Biochemist: Which surface does this binder cover? The target is subunit IIA of a PTS lactose/cellobiose transporter from Bacillales, and the design is a 65-residue minibinder.

Target sequence: MEPDLTRFMPLITESAQVKNCAYEALSCAKKSDVEGYNEKIVEARKFLIKAHRAQTSLLSLNARTENVPIDIYLIHAMDHVSNAQMVFELTKELAELHLNKKGI

Starting binder: NNIPPEDRELQEAIRPDLEAARNDLRVSEERVARAERAGDPEALERSRKSRVLGIIAIALTAPFV

Co-folded model of the target and the binder:
């Protein structure tokens, strides 16, 4: 059980970084800081790809060995990756609305 | 025509992850069939859980690709 928790940690930590960068990008967009927005979107995308890769590695290990416990902690960690992607995409849409309007 | 631009870089980057999940599901389905033929209830339980995991992985990933 303990090794499984440490295996799931990267899914959670990478997903948290996605969310942090996405909110920072939205903050930049509200200030019309296009350059800062673009930097944070690029950074968020990098973390999101890392999260997907970590999830894939764990799922493929289970498909080969059936030695990864399938439990609520694993599913919860996978929910974090999906949630982070949804946050990334929605905050990007909101940020672009701000950038398309002249802000005051 | 107000569809926002797709993040094609992200979609292409995670497409292999979706394909891996589909392959993993296929493997799990084969294991379920094998466990059923063998009459092995412990193997059947393990392979059915792996199949569910594969279904969830695809459901969570496919909408973004």
């Amino acid at each position: 059980m303990e090794p499984d928790l440490t295996r799931f940690m990267p899914l959670i930590t990478e997903s948290a970084q996605v969310k942090n960068c996405a909110y920072e990008a939205l903050s930049c967009a509200k200030k019309s800081d296009v350059e800062g927005y673009n930097e944070k979107i690029v950074e968020a995308r990098k973390f999101l790809i890392k999260a997907h890769r970590a999830q894939t590695s764990l799922l493929s290990l289970n498909a080969r060995t059936e030695n990864v416990p399938i439990d609520i902690y694993l599913i919860h960690a996978m929910d974090h990756v999906s949630n982070a992607q949804m946050v990334f995409e929605l905050t990007k849409e909101l940020a672009e609305l701000h950038l398309n309007k002249k802000g005051i | 025509n107000n569809i926002p631009p797709e993040d094609r870089e992200l979609q292409e980057a995670i497409r292999p992850d979706l394909e891996a999940a589909r392959n993993d599901l296929r493997v799990s389905e084969e294991r379920v069939a094998r466990a059923e033929r063998a009459g092995d209830p412990e193997a059947l339980e393990r392979s059915r859980k792996s199949r569910v995991l594969g279904i969830i992985a695809i459901a969570l990933t496919a909408p973004f690709v």

Structural biologist: Its two helices lie across a mostly helical face of the target, from R45 and F88 at one end, over L59 and M78, to a loop carrying E66. Every structure and outcome here is computed, and none has been checked by experiment.

Biochemist: The first round is F64L. Binder F64, in helix 2, rests against target Q85, M86 and E89. Which binds more strongly, the variant or the parent sequence, meaning the best design so far?

Structural biologist: The parent sequence is predicted to bind more strongly. Leucine touches target S82 and Q85, with a backbone hydrogen bond to the latter, but loses M86 and E89. The broader aromatic ring probably spans this patch better.

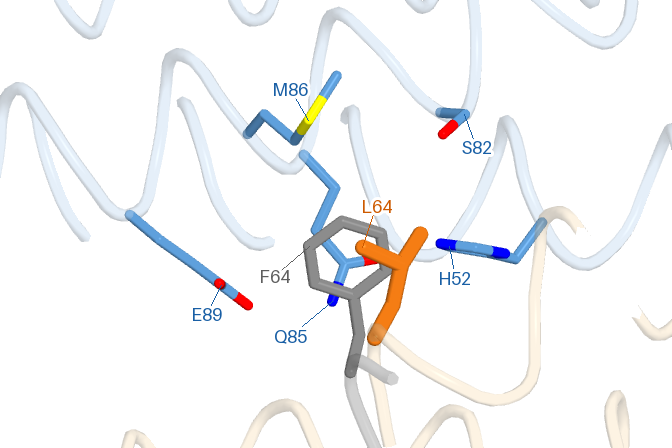
F64L beside target H52, S82, Q85, M86 and E89, with the old side chain gray, the new one orange and target residues blue. Dashes in these pictures mark polar contacts in a single prediction; a bond that most other predictions lack is treated as absent in the text.

Biochemist: Binder L10, in helix 1, nestles among target R45, L48 and F88. What is the verdict on L10W?

Structural biologist: Strongly detrimental in the prediction. No reliable bound arrangement emerges, so there are no new contacts to describe. Tryptophan is also hydrophobic, but may be too large for the space leucine fills.

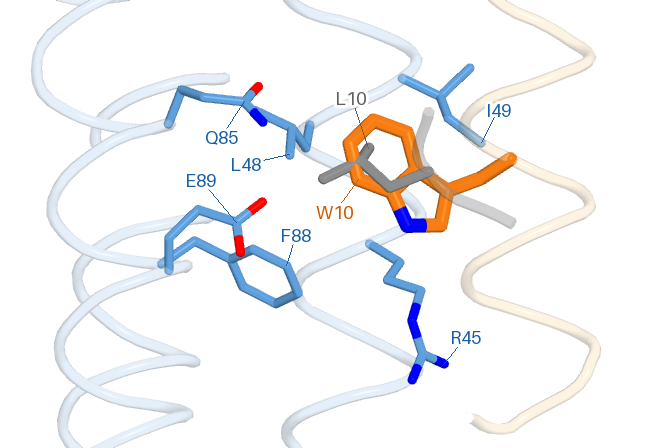
L10W among target R45, L48, I49 and F88.

Biochemist: Binder P4 sits in a loop against target E93. Does P4D gain or lose affinity?

Structural biologist: Neither, as modelled, so proline stays. Aspartate only grazes target E96, which suggests that the original contact at this edge contributes little.

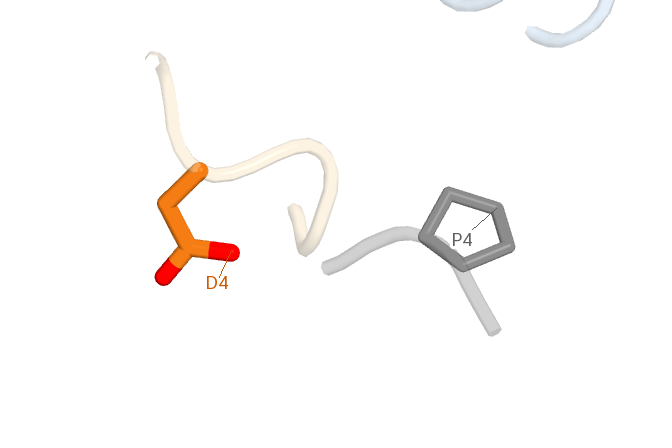
P4D, with the old binder laid onto the new pose and no target residue near enough to draw.

Biochemist: Binder D7, in helix 1, forms salt bridges with target R45 and K92. Does D7W strengthen the hold?

Structural biologist: No, predicted binding gets much weaker, and the binder cannot be placed with confidence. Tryptophan removes the negative charge and adds a bulky ring beside two basic residues; either could be responsible.

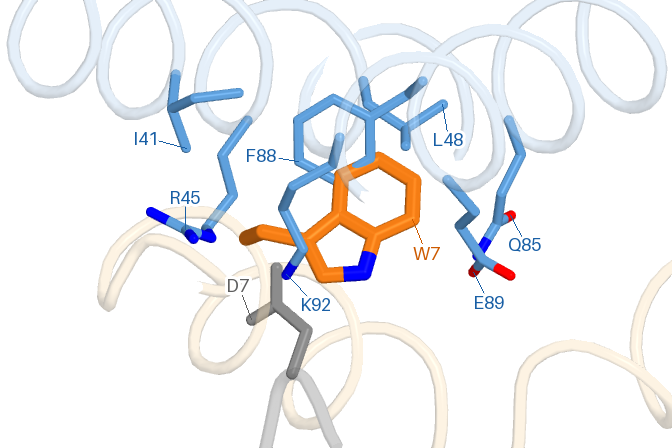
D7W laid onto the earlier design's pose, near target R45, F88 and K92.

Biochemist: How would you characterise D7E, which replaces that same salt-bridging aspartate?

Structural biologist: Favourable: modelled binding improves, and D7E enters the parent sequence. Glutamate keeps the bridge to target R45, though not to K92. Binder E6 now lies against target R45, binder E9 leaves it for target I49, and binder L10 also reaches I49. Binder A13 loses its backbone hydrogen bond to target R53. The longer acid may let this helix settle better while preserving a charge pair.

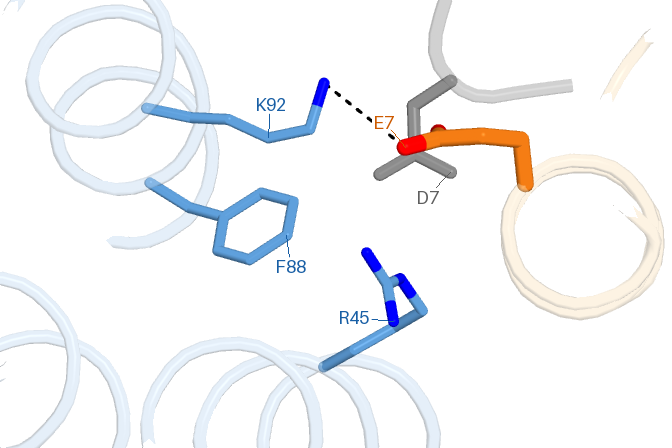
D7E with target R45, F88 and K92.

Biochemist: Binder R31, in helix 1, hydrogen-bonds to the backbone of target A63 and forms a salt bridge with E66. How does R31Y rank against the parent sequence?

Structural biologist: The parent sequence is expected to bind far more strongly. Tyrosine touches target E66 and hydrogen-bonds to its backbone, but cannot pair with its charge. Binder R46 also loses its bridge to E66, and binder D24 its hydrogen bond to target N62. Losing charge pairing at this loop is the likely cost.

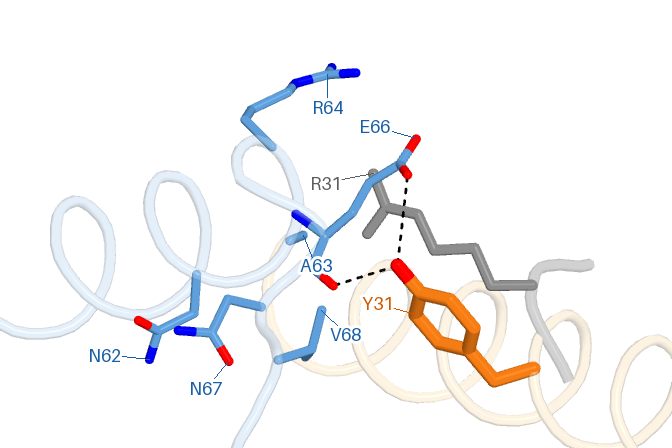
R31Y near target N62, A63, R64 and E66.

Biochemist: Binder A57, in helix 2, touches target L59. Your verdict on A57I?

Structural biologist: Predicted to be very detrimental, with no dependable placement on the target. The helices probably approach too closely here to accommodate a larger, branched side chain.

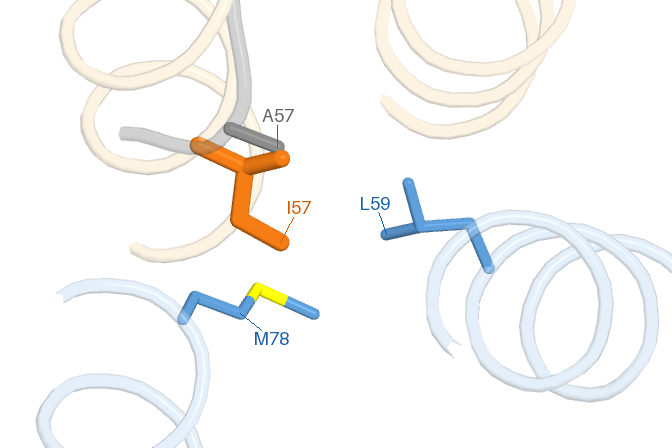
A57I facing target L59 and M78.

Biochemist: Binder A20, in helix 1, lies against target T56 and L59. Is affinity gained or lost with A20G?

Structural biologist: A great deal of predicted affinity is lost. Glycine only brushes target L59. Removing the methyl group takes away packing, and glycine's flexibility may also destabilise the helix.

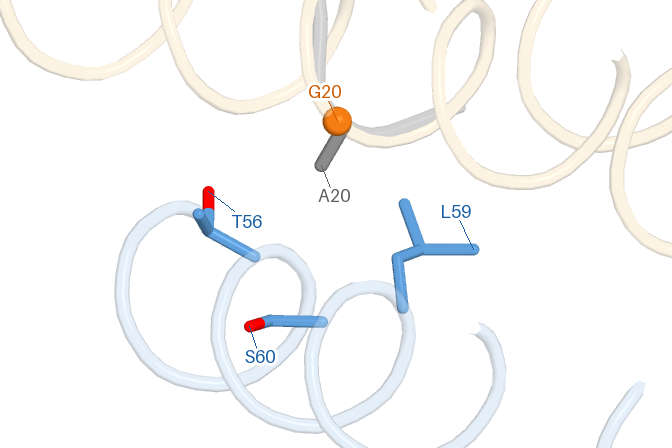
A20G opposite target T56, L59 and S60.

Biochemist: Binder L10 now contacts target R45, L48, I49 and F88. Does L10R tighten the grip?

Structural biologist: No, computed binding is far weaker, and no trustworthy complex emerges. Arginine would put a positive charge in a largely hydrophobic site beside target R45. Together with the tryptophan result, this suggests a need for a nonpolar side chain of moderate size.

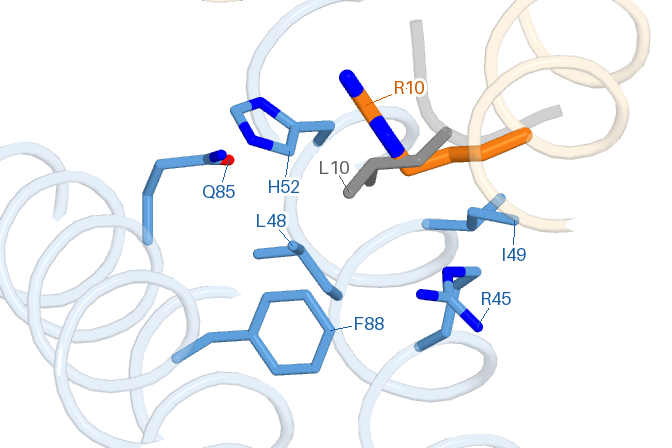
L10R surrounded by target R45, L48, I49 and F88.

Biochemist: Binder E6, in helix 1, leans on target R45. What is the effect of E6Q?

Structural biologist: Neutral: predicted binding is essentially unaltered, and the mutation is not kept. Glutamine still lies against target R45 and hydrogen-bonds to it, so the charge at this binder position seems dispensable.

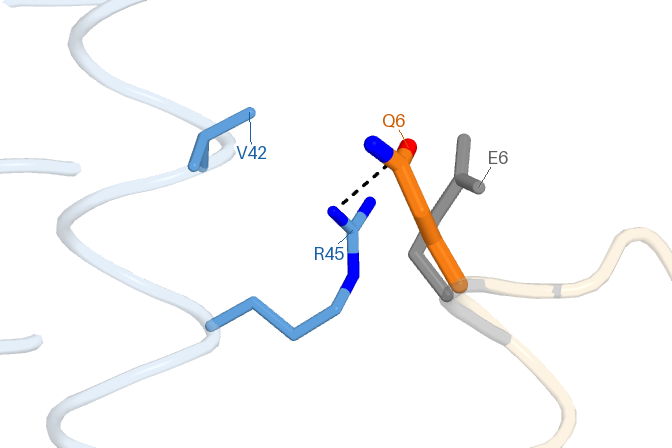
E6Q alongside target V42 and R45.

Biochemist: Binder R46, in helix 2, makes a salt bridge with target E66. Which is stronger, R46E or the parent sequence?

Structural biologist: The parent sequence, by a wide predicted margin. Glutamate hardly reaches target E66, and a new backbone hydrogen bond from binder E6 to target R45 does not compensate. Reversing the charge presumably turns attraction into repulsion.

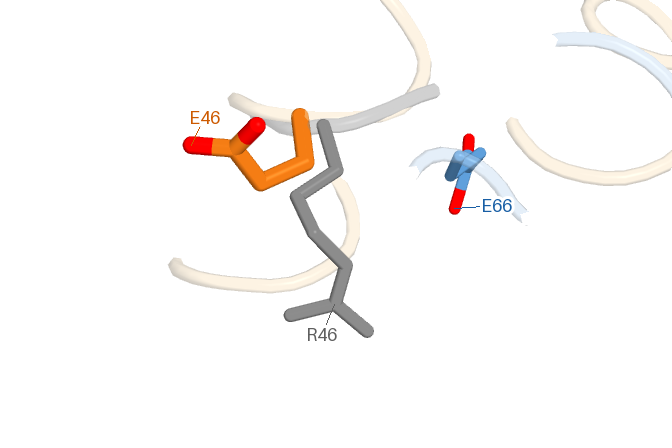
R46E with target E66.

Biochemist: Binder L60, in helix 2, covers target M78, D79 and S82, with a backbone hydrogen bond to S82. Verdict on L60Y?

Structural biologist: Highly detrimental, as computed. Tyrosine touches the same residues and hydrogen-bonds to target D79. Contacts shift on the other helix too: binder E7 loses its bridge to target R45, while binder D17 trades its hydrogen bond to target H52 for links to R53 and T56. The larger ring may push the whole binder into a poorer fit.

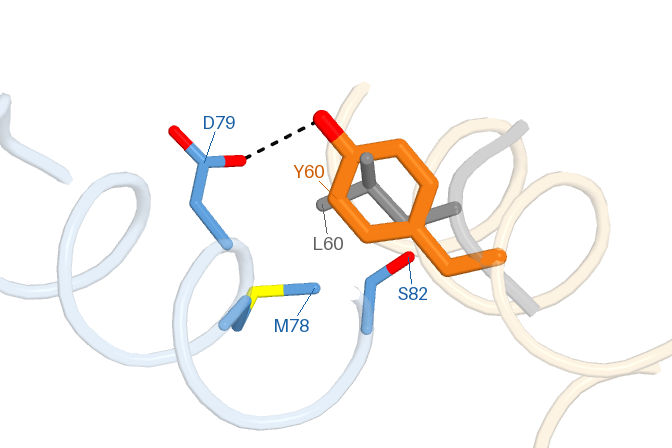
L60Y against target M78, D79 and S82.

Biochemist: Binder S47, in helix 2, hydrogen-bonds to target E66. Does S47N raise or lower affinity?

Structural biologist: It lowers the predicted affinity. Asparagine makes no consistent target contact, and neighbouring binder R46 loses its bridge to target E66, while helix 1 gains some contacts and loses others. The small hydroxyl may help hold that glutamate in position.

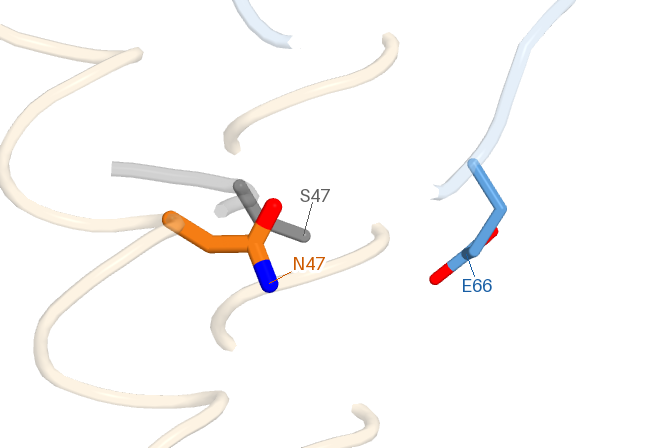
S47N near target E66.

Biochemist: Binder D17, in helix 1, hydrogen-bonds to target H52 and Q55 and has a backbone hydrogen bond to T56. Does D17R strengthen binding?

Structural biologist: No, modelled binding becomes much weaker. Yet arginine keeps those partners and adds a hydrogen bond to target S82, although binder A20 loses touch with target T56. The contacts do not readily explain so large a drop.

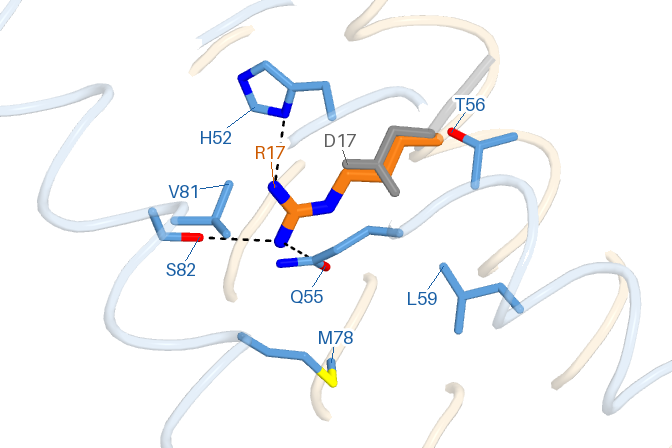
D17R among target H52, Q55, T56 and S82.

Biochemist: Binder P16, in helix 1, only skims target T56. How would you describe the effect of P16E?

Structural biologist: Favourable: predicted binding improves, and P16E joins D7E in the parent sequence. Glutamate also just skims target T56, so contacts do not account for the gain. Proline lacks the backbone amide hydrogen that a helix uses, and replacing it may steady helix 1.

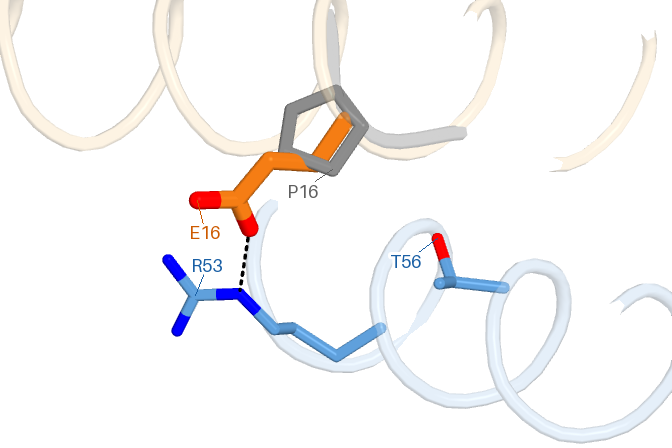
P16E near target R53 and T56.

Biochemist: Binder D24, in helix 1, hydrogen-bonds to target N62 and the backbone of A63. How does D24Q rank against the parent sequence?

Structural biologist: The variant appears stronger in the prediction and is carried forward. Glutamine keeps both hydrogen bonds and also rests against target N62 and A63, although binder L53 loses contact with target L74. A longer, neutral side chain probably fits this uncharged patch more closely.

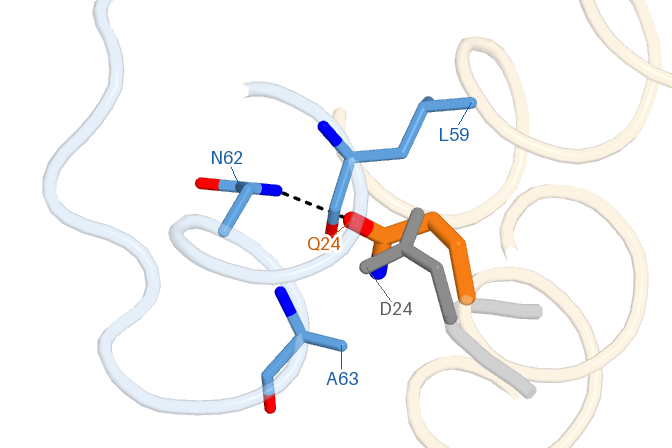
D24Q beside target L59, N62 and A63.

Biochemist: Which design is best overall?

Structural biologist: D7E+P16E+D24Q, which is predicted to bind far better than the starting design and has a confidently modelled interface.

Final binder: NNIPPEERELQEAIREDLEAARNQLRVSEERVARAERAGDPEALERSRKSRVLGIIAIALTAPFV

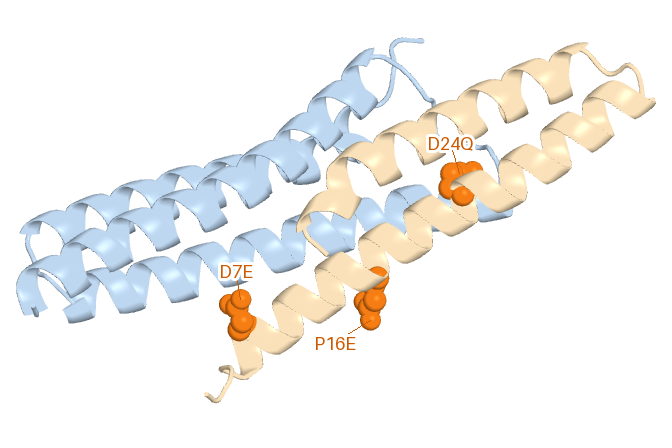
The final complex, with the target pale blue, the binder pale orange and the side chains changed by D7E+P16E+D24Q as orange spheres.

Biochemist: What does this target want from a binder?

Structural biologist: The predictions favour complementary charges at both ends. An acid at binder position 7, preferably glutamate, pairs with target R45, while binder R31 and R46, helped by S47, engage target E66.

For packing, they favour closely sized nonpolar side chains: binder L10 against target L48, I49 and F88, binder A20 and A57 against target L59, binder L60 against target M78, and binder F64 across target Q85, M86 and E89. Binder L53 also sits in this interface, but is untested. Along helix 1, they favour binder D17 for hydrogen bonds to target H52 and Q55, binder Q24 for target N62 and A63, and glutamate over proline at binder position 16.

On the binder, they disfavour added bulk at 10, 57 and 60, trimming at 20 and 64, arginine at 10 or 17, tryptophan at 7, and changes that break the links to target E66. Binder positions 4 and 6 look tolerant, though each has been tried with only one mutation.